# Substitutions in a minibinder against a staphylococcal mobile element protein

The target was a mobile element-associated protein from Staphylococcus, possibly a single domain of it. Its binding site combined a helix and the adjoining loop, the strands toward the C-terminus and the first few residues of the chain.

Target sequence: MSVIQLENDTQVSVVWYGNEKSTSFKNFSQPKWSELISRLSIPQNNINKYARGTAVYGDLSNGVDDKGNEYRKYRNNDNVLYRDVLVLDYDDEDDLNMLHKSIKSELEGFAWFWHTTFRHTNESPRIRLYVPLSERISANEYRAYVRTLAQKIACKIDEGSYQPSRAMALPVRKSNESPFEFHFNDAAILDKSTLKEWAKLFNITIQTTSKPKFEKRDSSHWGR

Starting 64-residue minibinder: MIKIKVEYDPETRTATLRYYARNKNGEPLSEEERQELGVRLLMLIKELEDKYGSVKYFETDELK

Backbone model:
């Protein structure tokens, strides 16, 4: 497989799901950052945004739904073992050029890529930003560090980005006429000590999240 | 066969890359072949972005 050459490469972790459902585990792999960039830089044309499935950039434990059914890499926040890529969605931006400039300036010297997402139009910009980490972080650290990066970039993030188990659709566009952009920076891999300094600067602390608050289980669609 | 056309619009400061790709039998590329093409296009797209500031790219069914 052809892969771009980067001066700064790293290995990341990816759980691949067949679709948007928490039970649709397909595969776990640890590709090079260069391999991931190469794979995501060309969108598939399809009317179904989930035609290539979804991913979580980390690892998850297996889990059991409320009926006792076991699922591999059962996607929920409590099952996240670690993350090693920060992923931020921007879906309410008025000015993509300003967002891009902020990403370049605030993440100067660090590796990243972003691509436009399925509902992106020139009139309604939408992108997903990926920032690889040199170290694995916990679900609680992920919540704090995505918030830290969002504060640093100072653009309106989709708050679902804070969820450690949020699955991200692989790049699909509706047709050849649908706009698509992909941009990357080949630079140092962001480390945890730098994230701690930024979090301190923005007065963001890592909050320990206990188990999800127990609620009566009125929904049965979590799994089958 | 791979054909690439790049046009620059100075008003929008945007380079537009259009590409056409088929195998030697005139069929759509396999996923592996598309992945290889993607690597080559990504390097060109990066060069265009560095030079012009903005780049958009499109696959097309026909290119001269």
């Amino acid at each position: 497989m052809s892969v771009i050459q980067l001066e700064n490469d790293t290995q990341v972790s990816v759980v691949w799901y067949g679709n948007e459902k928490s039970t649709s585990f397909k595969n776990f792999s640890q590709p090079k950052w260069s391999e991931l960039i190469s794979r995501l830089s060309i969108p598939q044309n399809n009317i179904n945004k989930y035609a290539r499935g979804t991913a979580v950039y980390g690892d998850l434990s297996n889990g059991v739904d409320d009926k006792g059914n076991e699922y591999r890499k059962y996607r929920n926040n409590d099952n996240v073992l670690y993350r090693d890529v920060l992923v931020l969605d921007y879906d309410d931006e008025d000015d993509l050029n300003m967002l891009h400039k902020s990403i370049k300036s605030e993440l100067e010297g660090f590796a990243w890529f972003w691509h436009t997402t399925f509902r992106h139009t020139n009139e309604s910009p939408r992108i997903r930003l990926y920032v690889p980490l040199s170290e694995r972080i916990s679900a609680n650290e992920y919540r704090a560090y995505v918030r830290t990066l969002a504060q640093k970039i100072a653009c309106k993030i989709d708050e679902g980005s804070y969820q450690p188990s949020r699955a991200m659709a692989l790049p699909v566009r509706k047709s050849n006429e649908s706009p698509f952009e992909f941009h990357f920076n080949d630079a140092a891999i962001l480390d945890k000590s730098t994230l701690k300094e930024w979090a301190k600067l923005f007065n963001i602390t890592i909050q320990t999240t206990s188990k999800p608050k127990f609620e009566k289980r009125d929904s049965s669609h979590w799994g089958r | 066969m791979i054909k690439i056309k790049v046009e620059y619009d100075p008003e929008t400061r945007t380079a537009t890359l259009r590409y056409y790709a088929r195998n030697k039998n005139g069929e759509p590329l396999s996923e592996e072949e598309r992945q290889e093409l993607g690597v080559r296009l990504l390097m060109l797209i990066k060069e265009l972005e560095d030079k012009y500031g903005s780049v958009k790219y499109f696959e097309t069914d026909e290119l001269k």

All structures and binding effects here were model predictions, and experiments might show otherwise.

The binder initially met the site with its first helix and third strand. On the helix, Val39 and Leu42 rested against the target's Ile4, and Lys46 hydrogen-bonded to the backbone of target Phe184. On the strand, Tyr57 lay against target Phe180 and Phe182. Each mutant was built on, and compared with, the best design up to that point, the template.

## Serine 54 to aspartate

This mutant's predicted affinity rose above that of the starting design. Ser54, on the third strand, had made no lasting contact, whereas aspartate formed a salt bridge with the target's Lys104. That charge pair probably outweighed the contacts that binder Leu42 and Tyr57 gave up. The mutant became the template.

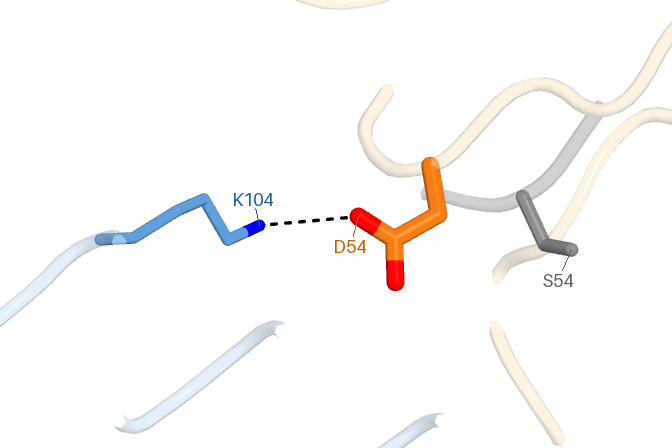
Serine 54 to aspartate beside target Lys104, with the old side chain gray, the new one orange and target residues blue. The close-ups each come from a single predicted structure, whose polar contacts are dashed; a bond that most other predictions lack is treated as absent in the text.

## Arginine 34 to methionine

Methionine at this helix position was a probable impairment. Arg34 had sat near the like-charged target Arg173, but had also hydrogen-bonded to the backbone of target Pro43. Methionine offered only a nonpolar contact with target Ile42, and binder Lys46 lost its hydrogen bond too. Relieving the repulsion apparently did not repay those losses.

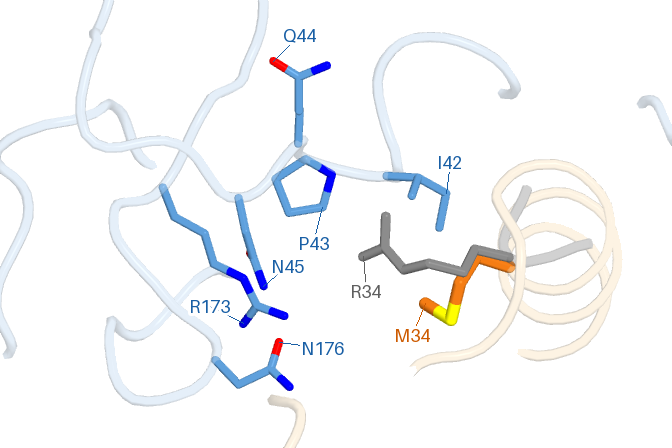
Arginine 34 to methionine, with target Ile42, Pro43 and Arg173.

## Isoleucine 45 to alanine and tyrosine 57 to leucine

The double mutant was predicted to outperform the template. Neither residue at helix position 45 held a steady contact, and on the strand leucine merely grazed target Phe180, where tyrosine had brushed Ser41, Phe180 and Phe182. Binder Met43 and Phe58 gained contacts with target Gln5 and Glu181, respectively, while Glu49 lost its hydrogen bond to target His183. Smaller side chains may have let the binder settle differently, though neither substitution could be credited alone. Both were carried forward.

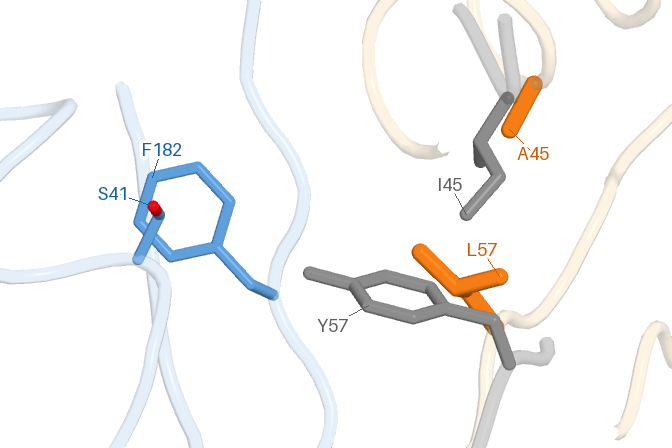
Tyrosine 57 to leucine and isoleucine 45 to alanine, with target Ser41 and Phe182.

## Valine 39 to phenylalanine and phenylalanine 58 to glutamate

Predicted affinity sank far below the template's, and the mutant could not be placed reliably. Val39 had fitted against the target's Ser2, Val3 and Ile4, and Phe58 against its Glu181. A ring might have crowded the first spot and a carboxylate repelled Glu181 at the second, but the two effects could not be separated.

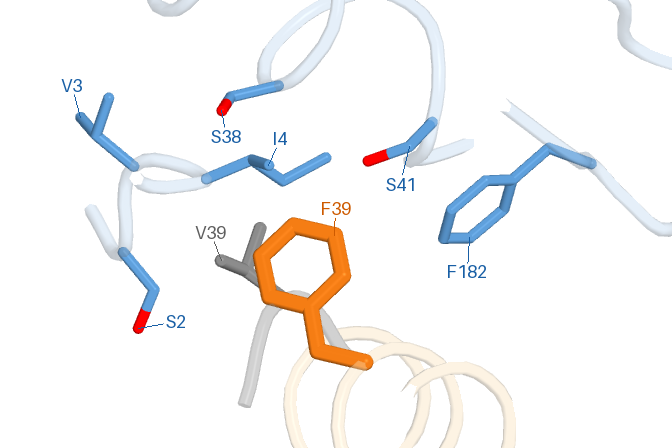
Valine 39 to phenylalanine, with target Ser2, Val3, Ile4 and Phe182.

## Aspartate 54 to asparagine

The amide was a large probable impairment. Asparagine hydrogen-bonded to target His100 but lost the salt bridge with Lys104, and binder Met43 left target Gln5. Since the two side chains are nearly the same size, the negative charge seemed to be what mattered.

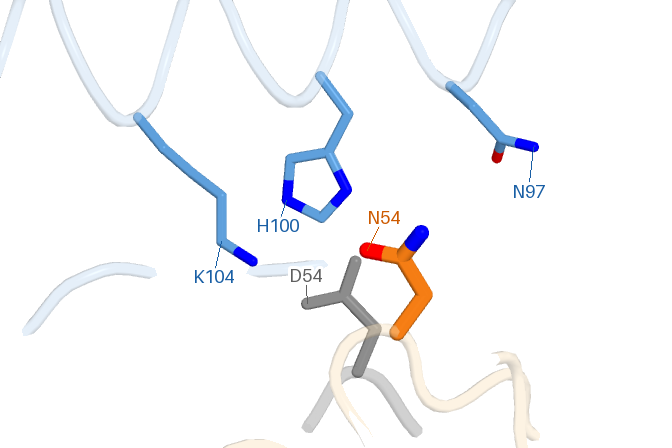
Aspartate 54 to asparagine, with target Asn97, His100 and Lys104.

## Glutamate 36 to lysine

This mutant underperformed the template by a wide predicted margin and had no dependable binding position. Glu36, on the helix, had only skimmed target Ser2, too little to explain the loss. Reversing the charge may have upset longer-range electrostatics.

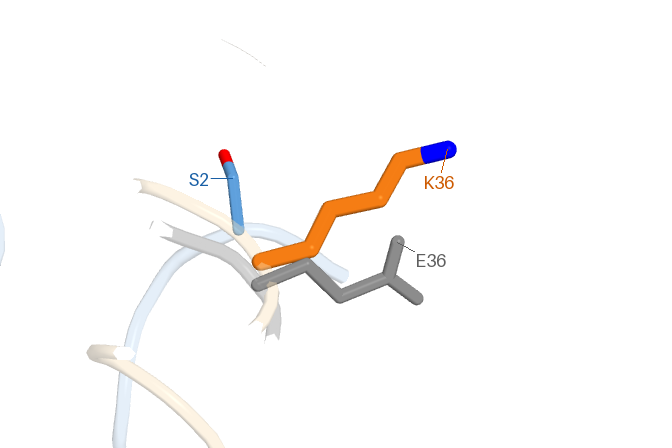
Glutamate 36 to lysine, near target Ser2.

## Glutamate 59 to phenylalanine

Affinity probably fell below the template's. Glu59, on the third strand, had formed a salt bridge with target Arg173 and leaned on Asn176. Phenylalanine was left with a hydrogen bond from its backbone to Arg173, and binder Met43 and Phe58 lost contacts. A nonpolar ring seemed a poor match for this polar patch.

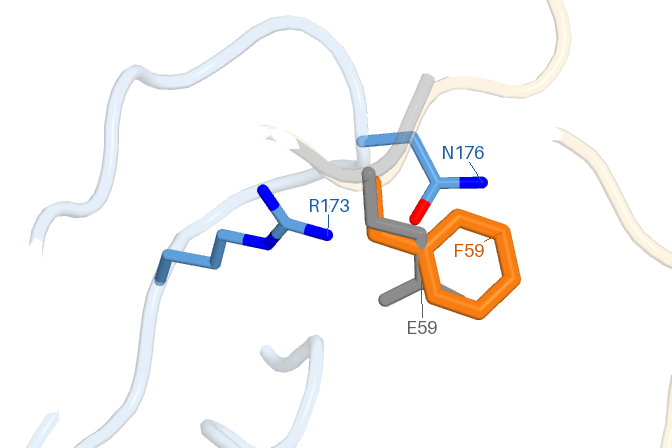
Glutamate 59 to phenylalanine, with target Arg173 and Asn176.

## Lysine 46 to leucine and valine 55 to glutamate

Together these were a severe predicted impairment, leaving the binder's placement uncertain. Lys46 had lain against target Phe184 and hydrogen-bonded to its backbone, a bond a leucine side chain cannot make. Val55 had lightly touched target His183, and glutamate put a charge there and is less suited to a strand. Either substitution could have been responsible.

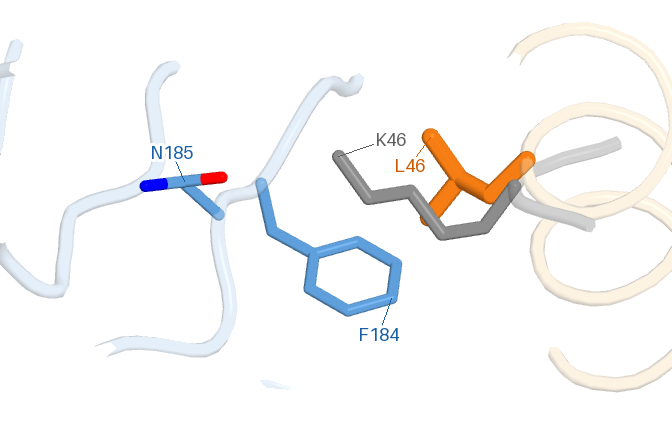
Lysine 46 to leucine, laid onto the template's pose, with target Phe184 and Asn185.

## Glutamine 35 to isoleucine

The mutant was predicted to do far worse than the template, with no trustworthy pose. Gln35, on the helix, had touched target Met1 and hydrogen-bonded to the backbones of Ser2 and Ser38. Isoleucine could not supply those bonds, on which this particular pose may have depended.

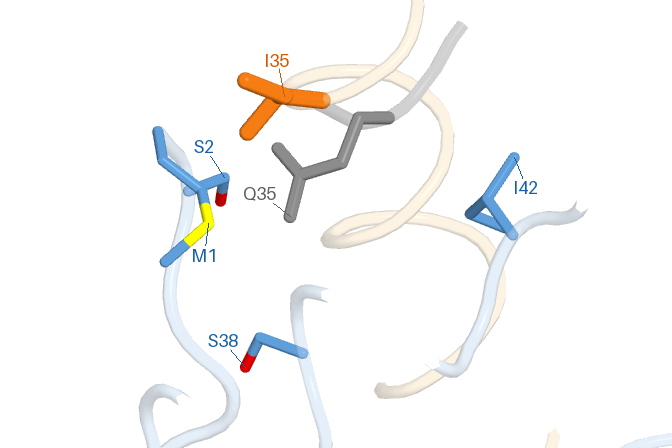
Glutamine 35 to isoleucine, laid onto the template's pose, with target Met1, Ser2 and Ser38.

## Glutamate 59 to histidine

Expected affinity dropped below the template's. Histidine hydrogen-bonded to the backbone of target Ser41 and lay against Ile42, Pro43 and Phe180, but held Arg173 only through its own backbone. As with phenylalanine, the side chain no longer engaged that arginine, which the new contacts apparently did not make up for.

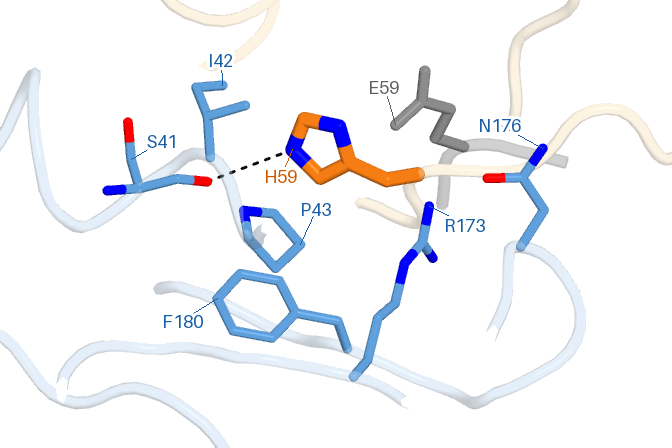
Glutamate 59 to histidine, with target Ser41, Pro43, Arg173 and Phe180.

## Glutamate 49 to glutamine and glutamate 59 to glutamine

This pair was a large probable improvement. Glu49, on the helix, had no steady partner in the template, whereas Gln49 hydrogen-bonded to the backbone of target Phe184. Gln59 exchanged the salt bridge for hydrogen bonds to target Asn45 and Arg173, touched Pro43 and paired backbone to backbone with Phe180.

The whole binder shifted. Its Tyr19 reached target Ile42 and its Pro28 reached Asn45, while Arg34 and Gln35 let go of the backbones of target Pro43 and Ser2, respectively. Amides both donate and accept hydrogen bonds, which may have suited the new position, although each substitution's share was unknown. This mutant became the template.

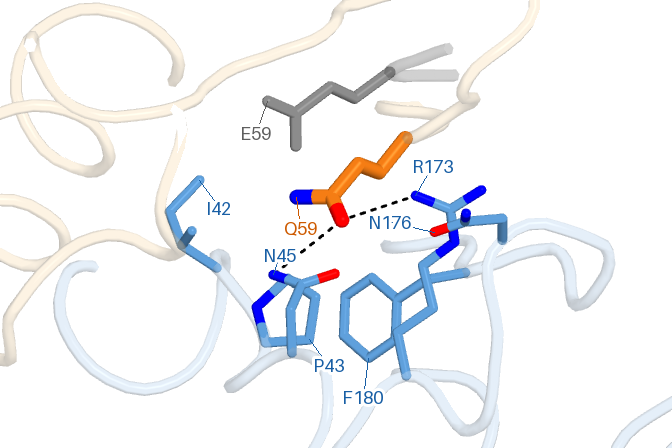
Glutamate 59 to glutamine, with target Pro43, Asn45, Arg173 and Phe180.

## Methionine 43 to asparagine

The mutant performed like the template in the predictions. Met43, on the helix, had only brushed target Ile4. Asparagine rested against it and hydrogen-bonded to the backbone of Gln5, a gain perhaps offset by its poorer helix propensity. Methionine stayed.

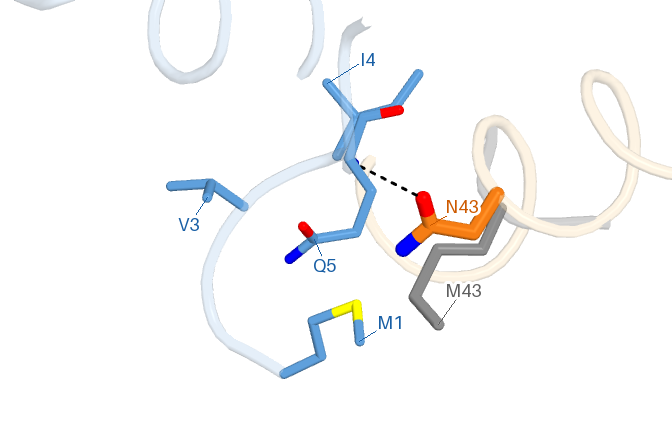
Methionine 43 to asparagine, with target Val3, Ile4 and Gln5.

## Aspartate 54 to tryptophan and glutamine 59 to asparagine

Predicted affinity came out below the template's. Tryptophan lay against target Lys104, Trp112 and Asn185, but gave up aspartate's salt bridge and its hydrogen bond to His100. The shorter Asn59 kept target Arg173 and the pairing with Phe180 but no longer reached Asn45. Either loss of polar contact could have accounted for the decline.

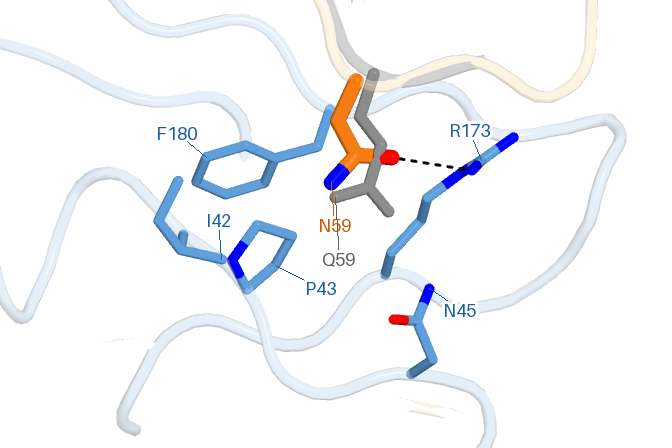
Glutamine 59 to asparagine, with target Pro43, Asn45, Arg173 and Phe180.

## Lysine 24 to glutamate

This charge reversal was probably a wash. Neither side chain at this loop position steadily contacted the target, which likely explained the indifference. Lysine was kept.

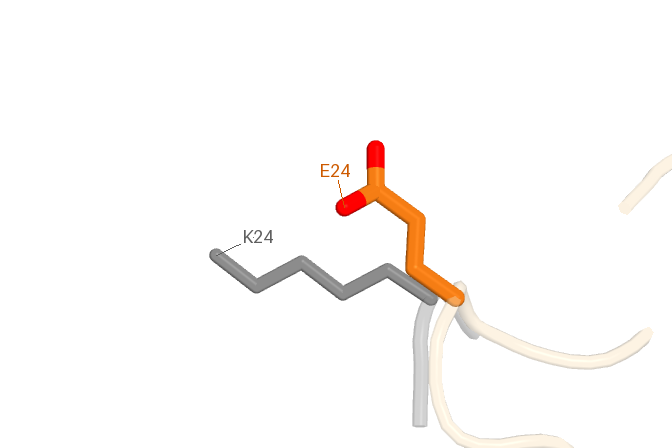
Lysine 24 to glutamate, with no target residue close enough to draw.

## Proline 10 to glutamate and glutamine 35 to isoleucine

The double mutant was predicted to match the template, which was retained. Loop position 10 stayed clear of the target. In the shifted pose Gln35 had touched target Arg39 and hydrogen-bonded to its backbone, and isoleucine kept the touch without the bond. The contrast with the earlier Ile35 mutant suggested that the new pose relied less on glutamine, though compensation by Glu10 could not be excluded.

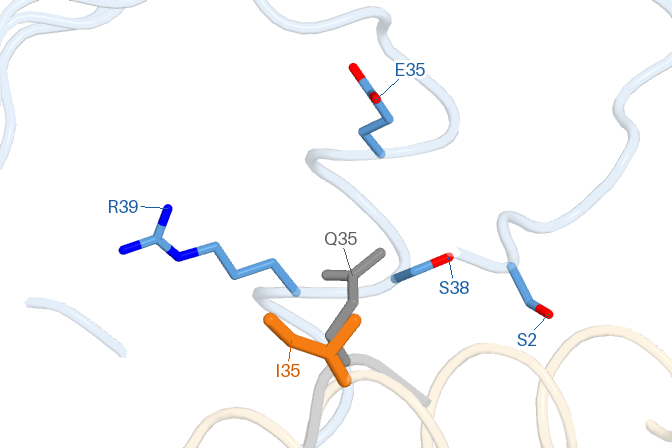
Glutamine 35 to isoleucine, with target Ser38 and Arg39.

## Arginine 18 to tyrosine

Affinity probably stayed level with the template's. Neither residue at this second-strand position engaged the target, and the loss of binder Lys56's contact with target Glu181 had no evident cost. The substitution was not adopted.

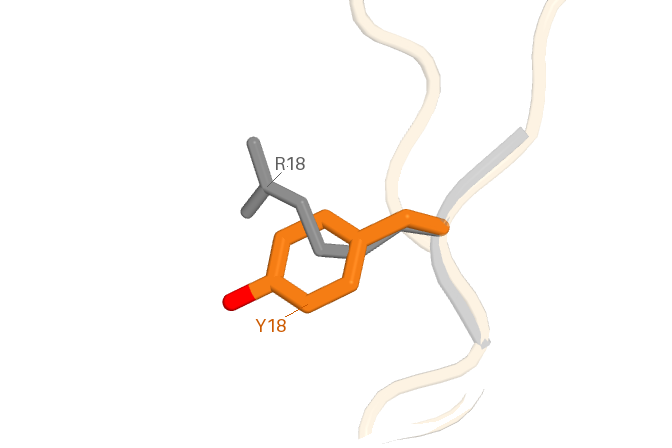
Arginine 18 to tyrosine, with no target residue near enough to show.

## The final design

The best design was the double glutamine mutant, which carried Ala45, Gln49, Asp54, Leu57 and Gln59. It was predicted to bind far better than the starting design, through a confidently modelled interface.

Final sequence: MIKIKVEYDPETRTATLRYYARNKNGEPLSEEERQELGVRLLMLAKELQDKYGDVKLFQTDELK

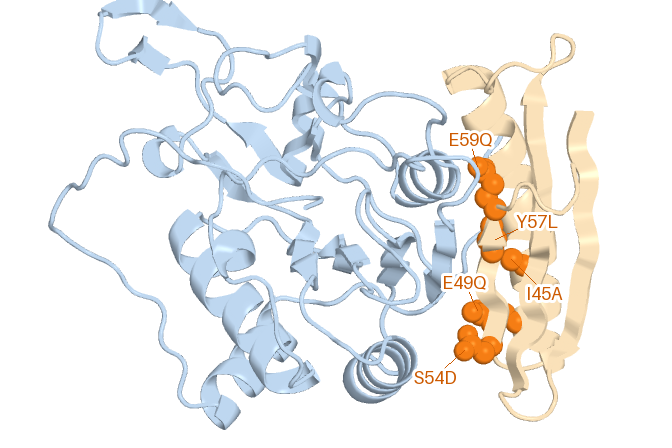
The final complex, with the target pale blue, the binder pale orange and side chains that differ from the start as orange spheres.

## What the target wanted from a binder

The predictions favored a binder strand running along target Phe180 to His183, held by backbone hydrogen bonds from binder positions 55, 57 and 59. At one end they favored a negative charge at position 54, facing target Lys104. At the other they favored a long, flexible polar side chain at 59 that could reach target Arg173, with glutamine also reaching Asn45.

On the helix, the best model used aliphatic Val39 against the target's N-terminus and Leu42 against its Ile4, Phe182 and Phe184. Lys46 paired with target Asp186, and the Gln49 amide bonded to the Phe184 backbone. Smaller side chains at 45 and 57 were favored as a pair, while binder positions 10, 18, 24 and 43 appeared tolerant.

The predictions argued against removing the charge at 54 or putting a ring at 59. In the earlier pose they also disfavored methionine at 34, isoleucine at 35 and lysine at 36, along with the combinations of Phe39 with Glu58 and Leu46 with Glu55. Those warnings could depend on the pose, as position 35 suggested.